The site on PsbQ, a photosystem II protein from Gloeobacterales, posed a problem of mixed chemistry. Its largely helical surface set acidic and basic side chains among aliphatic and aromatic ones, so a binder had to accommodate charge while covering nonpolar patches. The structures and binding effects described here were computed, and none was measured.

The target sequence was: MRLPEALNREMFALMDRQLAVIDDATATEQALLDRYGENRQTLPNLTDLVAVREEGRENYRRLSNLLLTISGTLPEYATDAVRKLRQTAVFTGERIKTALFTVEEVKRNWRMP

The starting design, a 63-residue minibinder, was: MRREYEAKARQESPREAFLRFLRRYFRFVRSENPDAELTPEVIEEAMRLFNGMLDVDAFFGLR

The predicted pose of the binder on its target:
Amino acid sequence: MRLPEALNREMFALMDRQLAVIDDATATEQALLDRYGENRQTLPNLTDLVAVREEGRENYRRLSNLLLTISGTLPEYATDAVRKLRQTAVFTGERIKTALFTVEEVKRNWRMP
Amino acid sequence: MRREYEAKARQESPREAFLRFLRRYFRFVRSENPDAELTPEVIEEAMRLFNGMLDVDAFFGLR
Repeated sequence: MRLPEALNREMFALMDRQLAVIDDATATEQALLDRYGENRQTLPNLTDLVAVREEGRENYRRLSNLLLTISGTLPEYATDAVRKLRQTAVFTGERIKTALFTVEEVKRNWRMP
Repeated sequence: MRREYEAKARQESPREAFLRFLRRYFRFVRSENPDAELTPEVIEEAMRLFNGMLDVDAFFGLR
């Protein structure tokens, strides 16, 4: 089944945002290591950035799997799958906000651009 | 190359993972509402967000 056009655009926009967050977290982790190293002061933030990256990979996988499942779902059964997609989008959006704040917090803590 | 902190994060128990998420979530909540307290309601919302991903997996894997 094909999704409504607006919902389809929203899903791919979320997936794109998720990839951007993963990249931002990875770049920030590398910058923190390069500039300050791994020590008692940096370790909490390095760990948080790993969590952001792994969480983002999970979110991306779930969204892509939902989209593939819906494509292969008969219209009769699609209502539940679409409802789950919308719920997943809401959760993903909220997790992205938390993840972005975490990355920005690390940047502020270490005075990074 | 995998660093020690990365390997340790990958081995976290579900409880450890939740507590780490809760700490990040609460700091985010306070960024939007500086007066926010770590109430049972905040913890419950964090649990809903954390556990909601598991419900999606069950939908794909079992039904």

Each variant was made from the baseline, the best design up to that point, and compared with it. All mutations were in the binder.

R20W/F60Y replaced an arginine that lay against target T47 and formed a salt bridge with target D48, along with a phenylalanine that contacted target L66 and T69. The pair was predicted to destabilize the complex severely. No reliable pose emerged. Loss of the charge pair or a hydroxyl beside the leucine could have been responsible, but the effects were not separable.

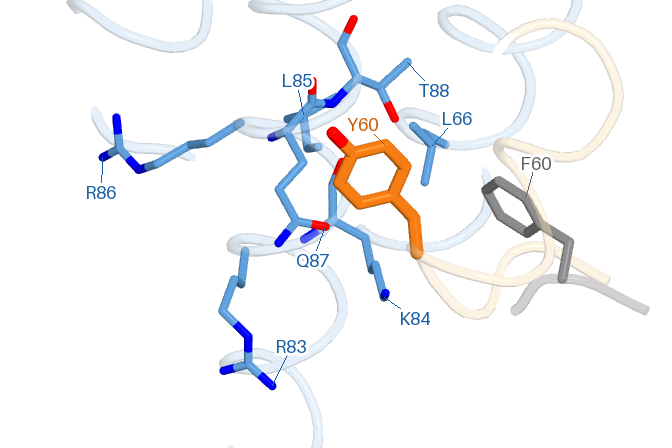
F60Y laid onto the earlier pose near target L66, K84 and T88, with the old side chain gray, the new one orange and target residues blue. Each close-up shows one of several predicted models, with close polar atoms joined by dashes; the description keeps to bonds found in a majority of the models.

G52W put the largest side chain in place of a helix 3 glycine that only grazed target F91. The variant was expected to be a far weaker binder. It could not be placed with confidence, perhaps because there was too little room for an indole.

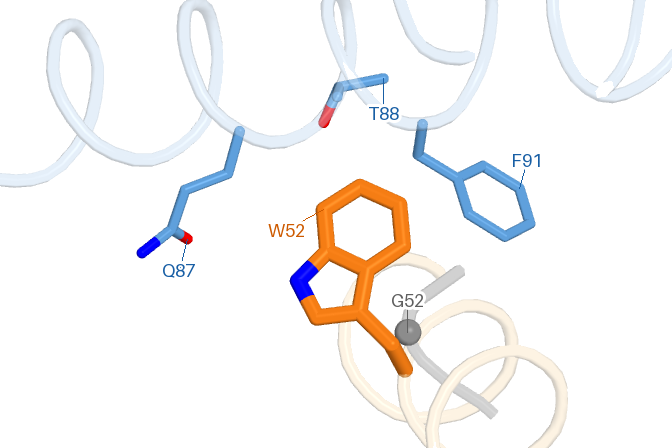
G52W beside target Q87, T88 and F91.

R20K kept the positive charge of the arginine that met target T47 and D48. It was computed to be highly unfavorable, and its binding mode was uncertain. Charge alone apparently did not suffice: arginine reaches farther than lysine, and its flat guanidinium can donate paired hydrogen bonds to a carboxylate.

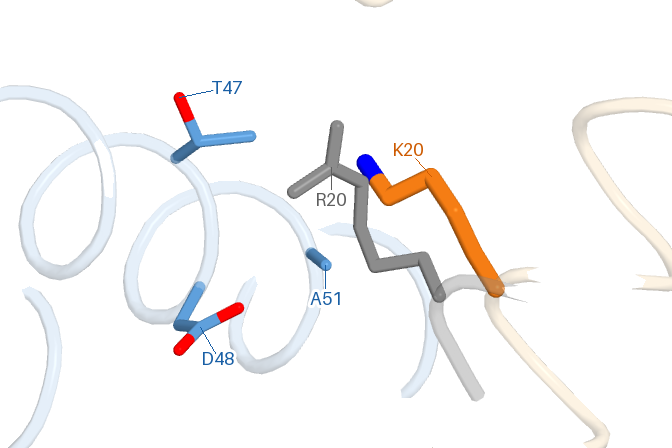
R20K with target T47, D48 and A51.

R3K/Y5K altered the binder's N-terminal end. R3 had touched target L33 and paired with target E38, while Y5 had hydrogen-bonded to target E29 and rested against target E38, L43, L46 and V50. A weaker binder was expected, and no dependable pose was found. Lysine probably could not replace the ring on this partly nonpolar patch, although R3K may also have contributed.

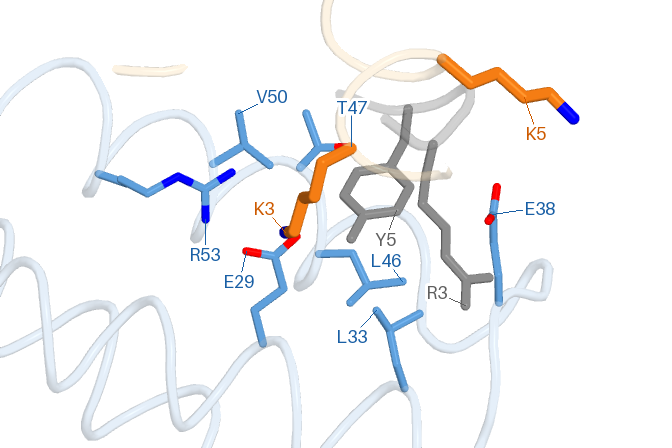
R3K/Y5K laid onto the earlier pose, with target E29, L33, E38, L46 and V50.

F21Y added a hydroxyl to a helix 2 ring that brushed target E55 and R95. The mutation was predicted to stabilize the complex and entered the baseline. The tyrosine also came lightly against target T98. Elsewhere, binder R48 met target F91 and the backbone of binder L49 hydrogen-bonded to target R95, while binder R3 lost its salt bridge and binder R24 its contact with target T102. A polar-tipped ring plausibly suited these polar neighbors, though the gain may have come from the wider adjustment.

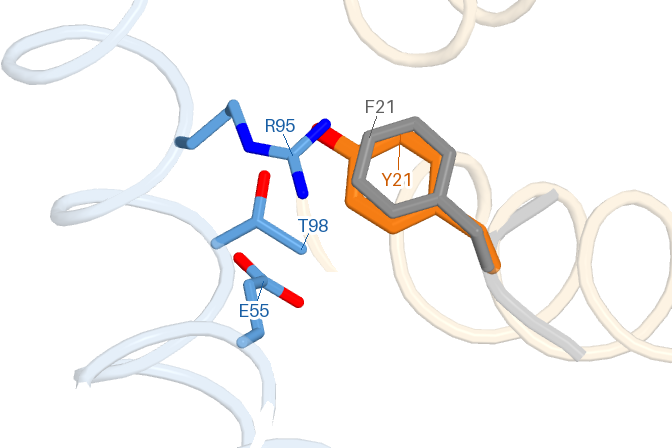
F21Y among target E55, R95 and T98.

M53L exchanged a methionine lying against target R62, T88 and F91 for a branched residue of similar size. The computed effect was neutral, and the baseline stood. Leucine kept the same partners, suggesting that either nonpolar side chain could fill the space.

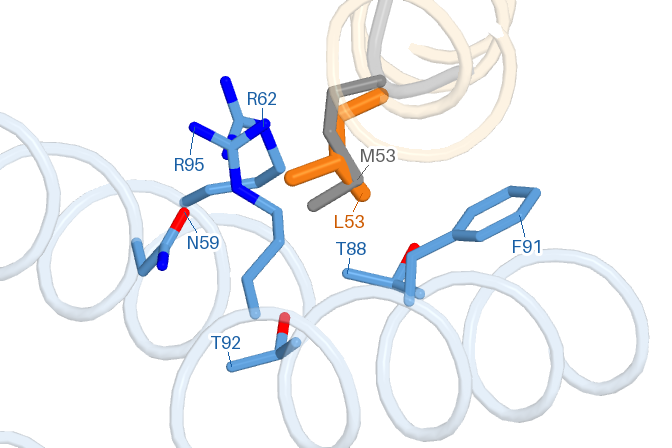
M53L with target R62, T88 and F91.

L62Y changed a leucine near the binder's C terminus that touched target N65. Predicted binding was essentially unchanged, and the mutation was not retained. The tyrosine made no persistent target contact, so the leucine's contact had probably contributed little.

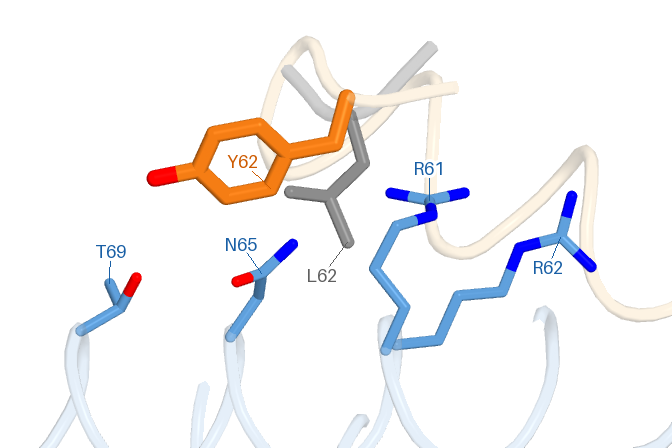
L62Y near target R62, N65 and T69.

Y21N substituted a small amide for the tyrosine that skimmed target E55, R95 and T98. This variant was expected to bind far more weakly. No pose was well supported. Since both phenylalanine and tyrosine had been accommodated, the position seemed to need a ring's bulk, possibly to support the binder's own fold.

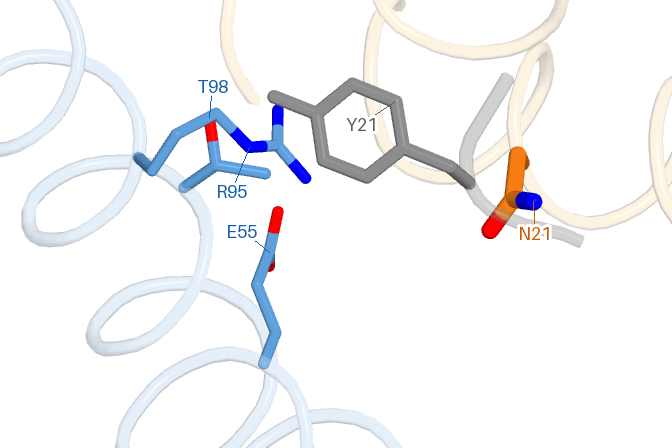
Y21N with target E55, R95 and T98.

F28H replaced a helix 2 phenylalanine that sat against target K97, T98 and F101. It was computed to be favorable and was carried forward. Histidine preserved those contacts and added a hydrogen bond to target T98, and binder R24 regained target T102. The imidazole likely helped by offering a flat face for packing together with a polar partner for the threonine hydroxyl.

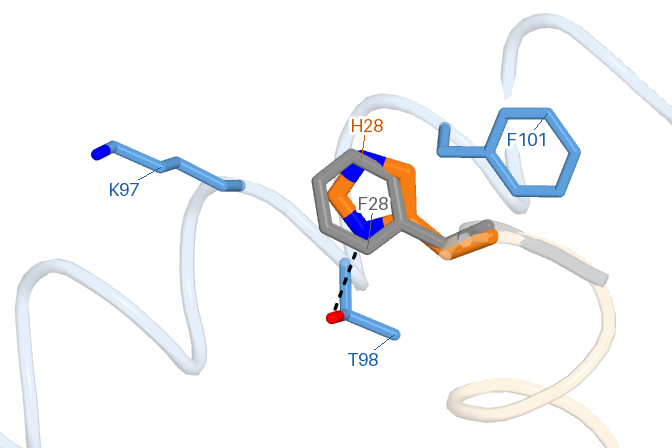
F28H against target K97, T98 and F101.

N51Y enlarged a helix 3 asparagine that made marginal contact with target R95. The prediction was a strongly destabilized complex. The tyrosine only grazed target F91, and binder M53 lost contact with target T88. Helix 3 may have shifted in this background, but these small changes did not explain so large a penalty.

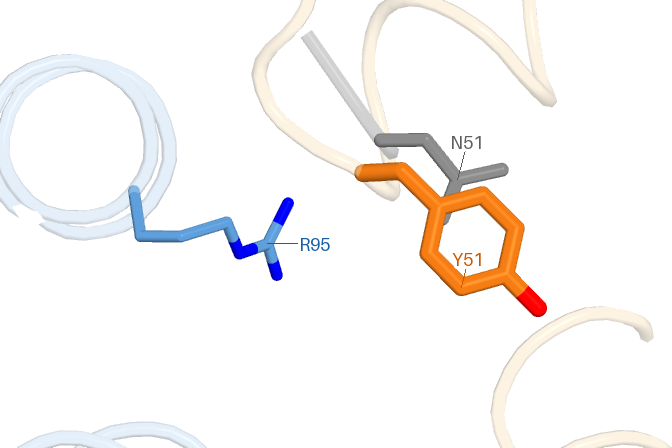
N51Y and target R95, with the old binder laid onto the new pose.

R24K shortened an arginine that lay against target D48 and T102, formed a salt bridge with target E55 and hydrogen-bonded to the threonine. It was computed to be very unfavorable. Lysine paired with target D48 instead, giving up both the E55 bridge and the hydrogen bond. Binder Y21 settled against target R95, but the backbone of binder L49 lost its bond to that residue. A single amino group evidently could not span the partners that the guanidinium had linked.

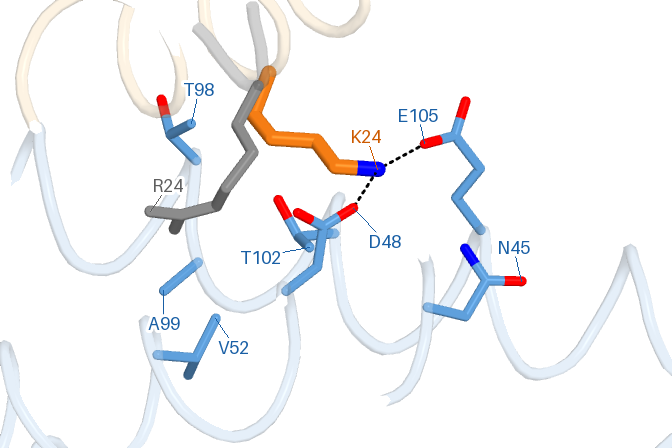
R24K near target D48, T98, T102 and E105.

A9V/M53L combined mutation of a helix 1 alanine touching target V50 with that of the methionine contacting target R62, T88 and F91. The variant was expected to be a stronger binder and became the baseline. Valine reached target T47 and A51 as well as V50, while leucine kept the methionine's partners. Binder Y21 gained contact with target R95, although binder L49 left target F91, the backbone of binder F50 lost a hydrogen bond to target R95, and binder D57 approached the like-charged target E58. Given the earlier neutrality of M53L, fuller nonpolar packing by valine was a plausible cause, but A9V was never tested alone.

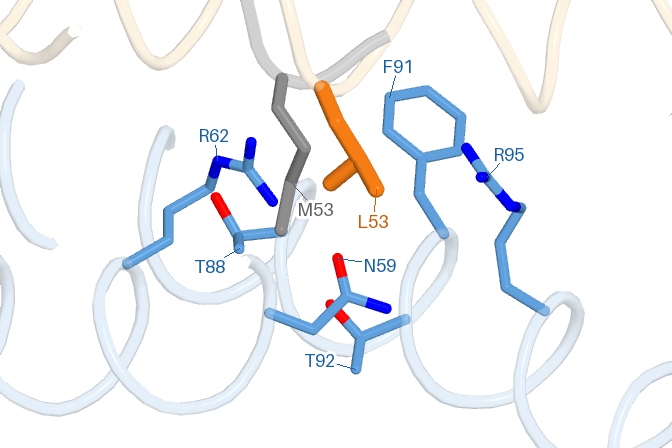
M53L, from A9V/M53L, with target R62, T88 and F91.

R24M/F50I removed the arginine engaging target D48, E55 and T102, and a phenylalanine that just reached target R95. Together they were predicted to destabilize the complex greatly, leaving no credible pose. Methionine could not form the salt bridge, which fitted the lysine result, but a β-branched isoleucine might also have disturbed helix 3.

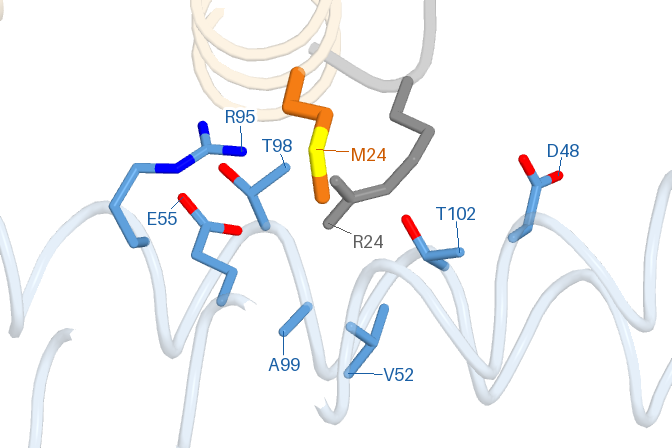
R24M, from R24M/F50I, with target D48, E55 and T102.

R24K was then made on the updated baseline, where the arginine still contacted target D48, E55 and T102. A weaker binder was again expected, though by a smaller margin than before. Lysine retained only a contact with target T102, and binder R20 lost target T47. In both backgrounds, the penalty accompanied loss of the E55 salt bridge and the T102 hydrogen bond, pointing to a need for arginine's geometry.

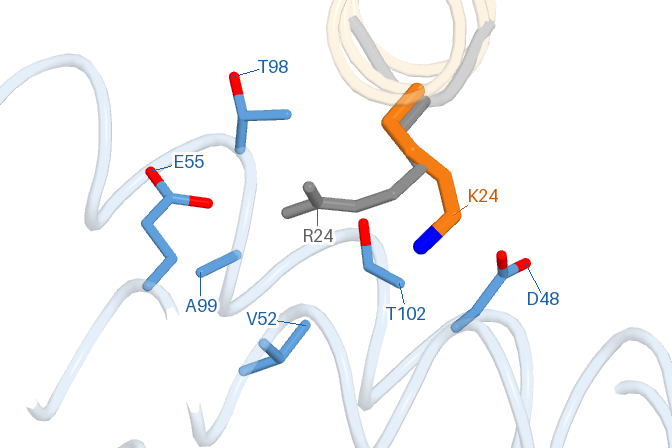
R24K with target D48, V52, E55 and T102.

V56Q introduced a longer, polar side chain where valine had nestled against target R62 and L66. The mutation was computed to be strongly unfavorable. The model did not settle on a pose; an amide probably fitted poorly against the leucine and the aliphatic stem of the arginine.

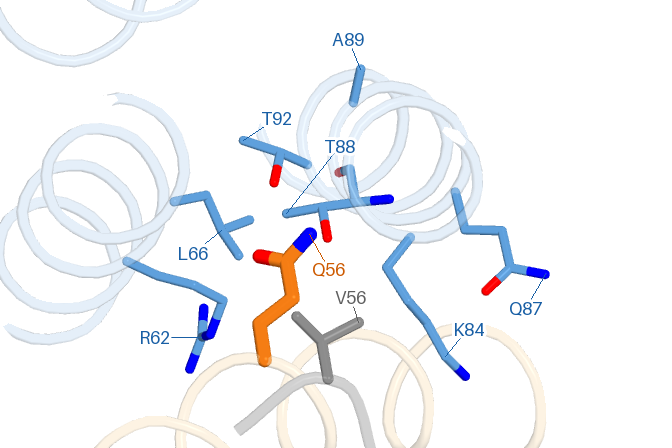
V56Q laid onto the earlier pose, near target R62, L66 and T88.

R48Y replaced a helix 3 arginine that leaned on target F91. Much weaker binding was expected, and the variant had no trustworthy placement. A rigid ring may have been unable to reproduce the flexible arginine's fit against the phenylalanine, though that contact left the cause uncertain.

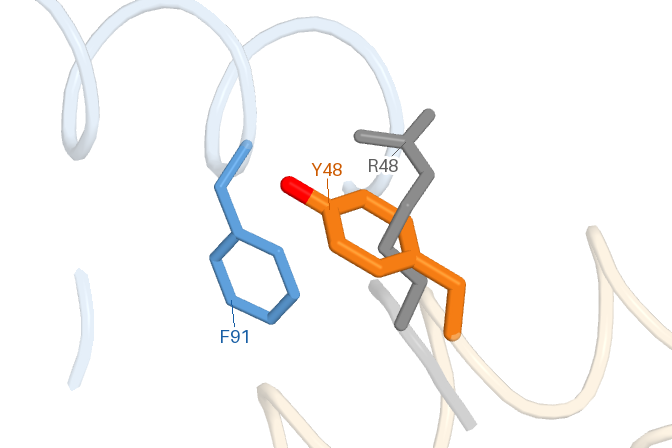
R48Y beside target F91.

N51Y was revisited on the baseline carrying A9V/M53L, in which the asparagine had no lasting target contact. This time it was predicted to stabilize the complex, and it was kept. The tyrosine had no lasting contact either, but binder Y21 now lay against target T98 and binder L49 regained target F91. Any benefit was presumably indirect and dependent on background; the contacts did not account for the reversal.

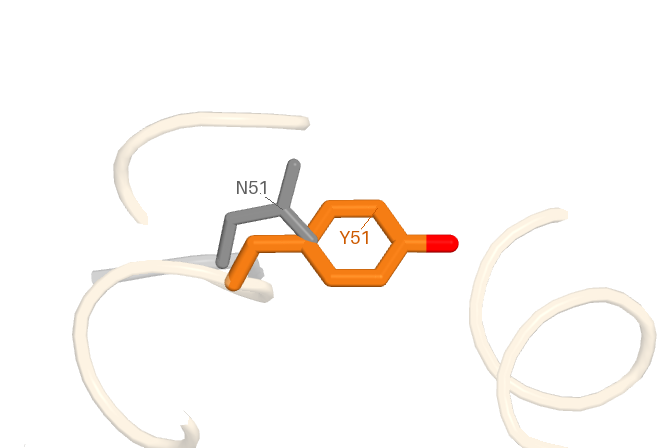
N51Y, with no target residue close enough to be drawn.

This variant, A9V/F21Y/F28H/N51Y/M53L relative to the start, was the best overall. It had a confidently modelled interface and was expected to be a far stronger binder than the starting design.

Its sequence was: MRREYEAKVRQESPREAFLRYLRRYFRHVRSENPDAELTPEVIEEAMRLFYGLLDVDAFFGLR

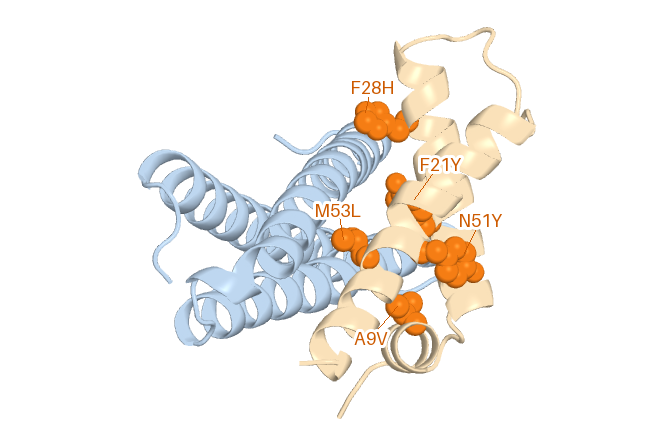
The final complex, with the target pale blue, the binder pale orange and side chains differing from the start as orange spheres.

Overall, the predictions favored a binder that met the target's acidic residues with arginine. Binder R20, R23 and R27 paired with target D48, R27 also reached target E105, and R24 linked target E55 and T102. Lysine was a poor substitute at both 20 and 24. Flat rings suited the neighboring surface, with tyrosine at binder position 21 against target R95 and T98, and histidine at 28 hydrogen-bonding to target T98 beside F101.

On either side, the favored design relied on nonpolar packing. Binder Y5 and V9 covered the region around target V50, while leucine or methionine at binder position 53, V56 and the stem of R48 served the stretch around target R62, L66 and F91. The predictions argued against a small polar residue at binder position 21, a bulky one at 52, glutamine at 56, tyrosine at 48 and paired lysines at 3 and 5. Position 62 tolerated tyrosine without gain, whereas position 51 favored it only in the background that included V9 and L53.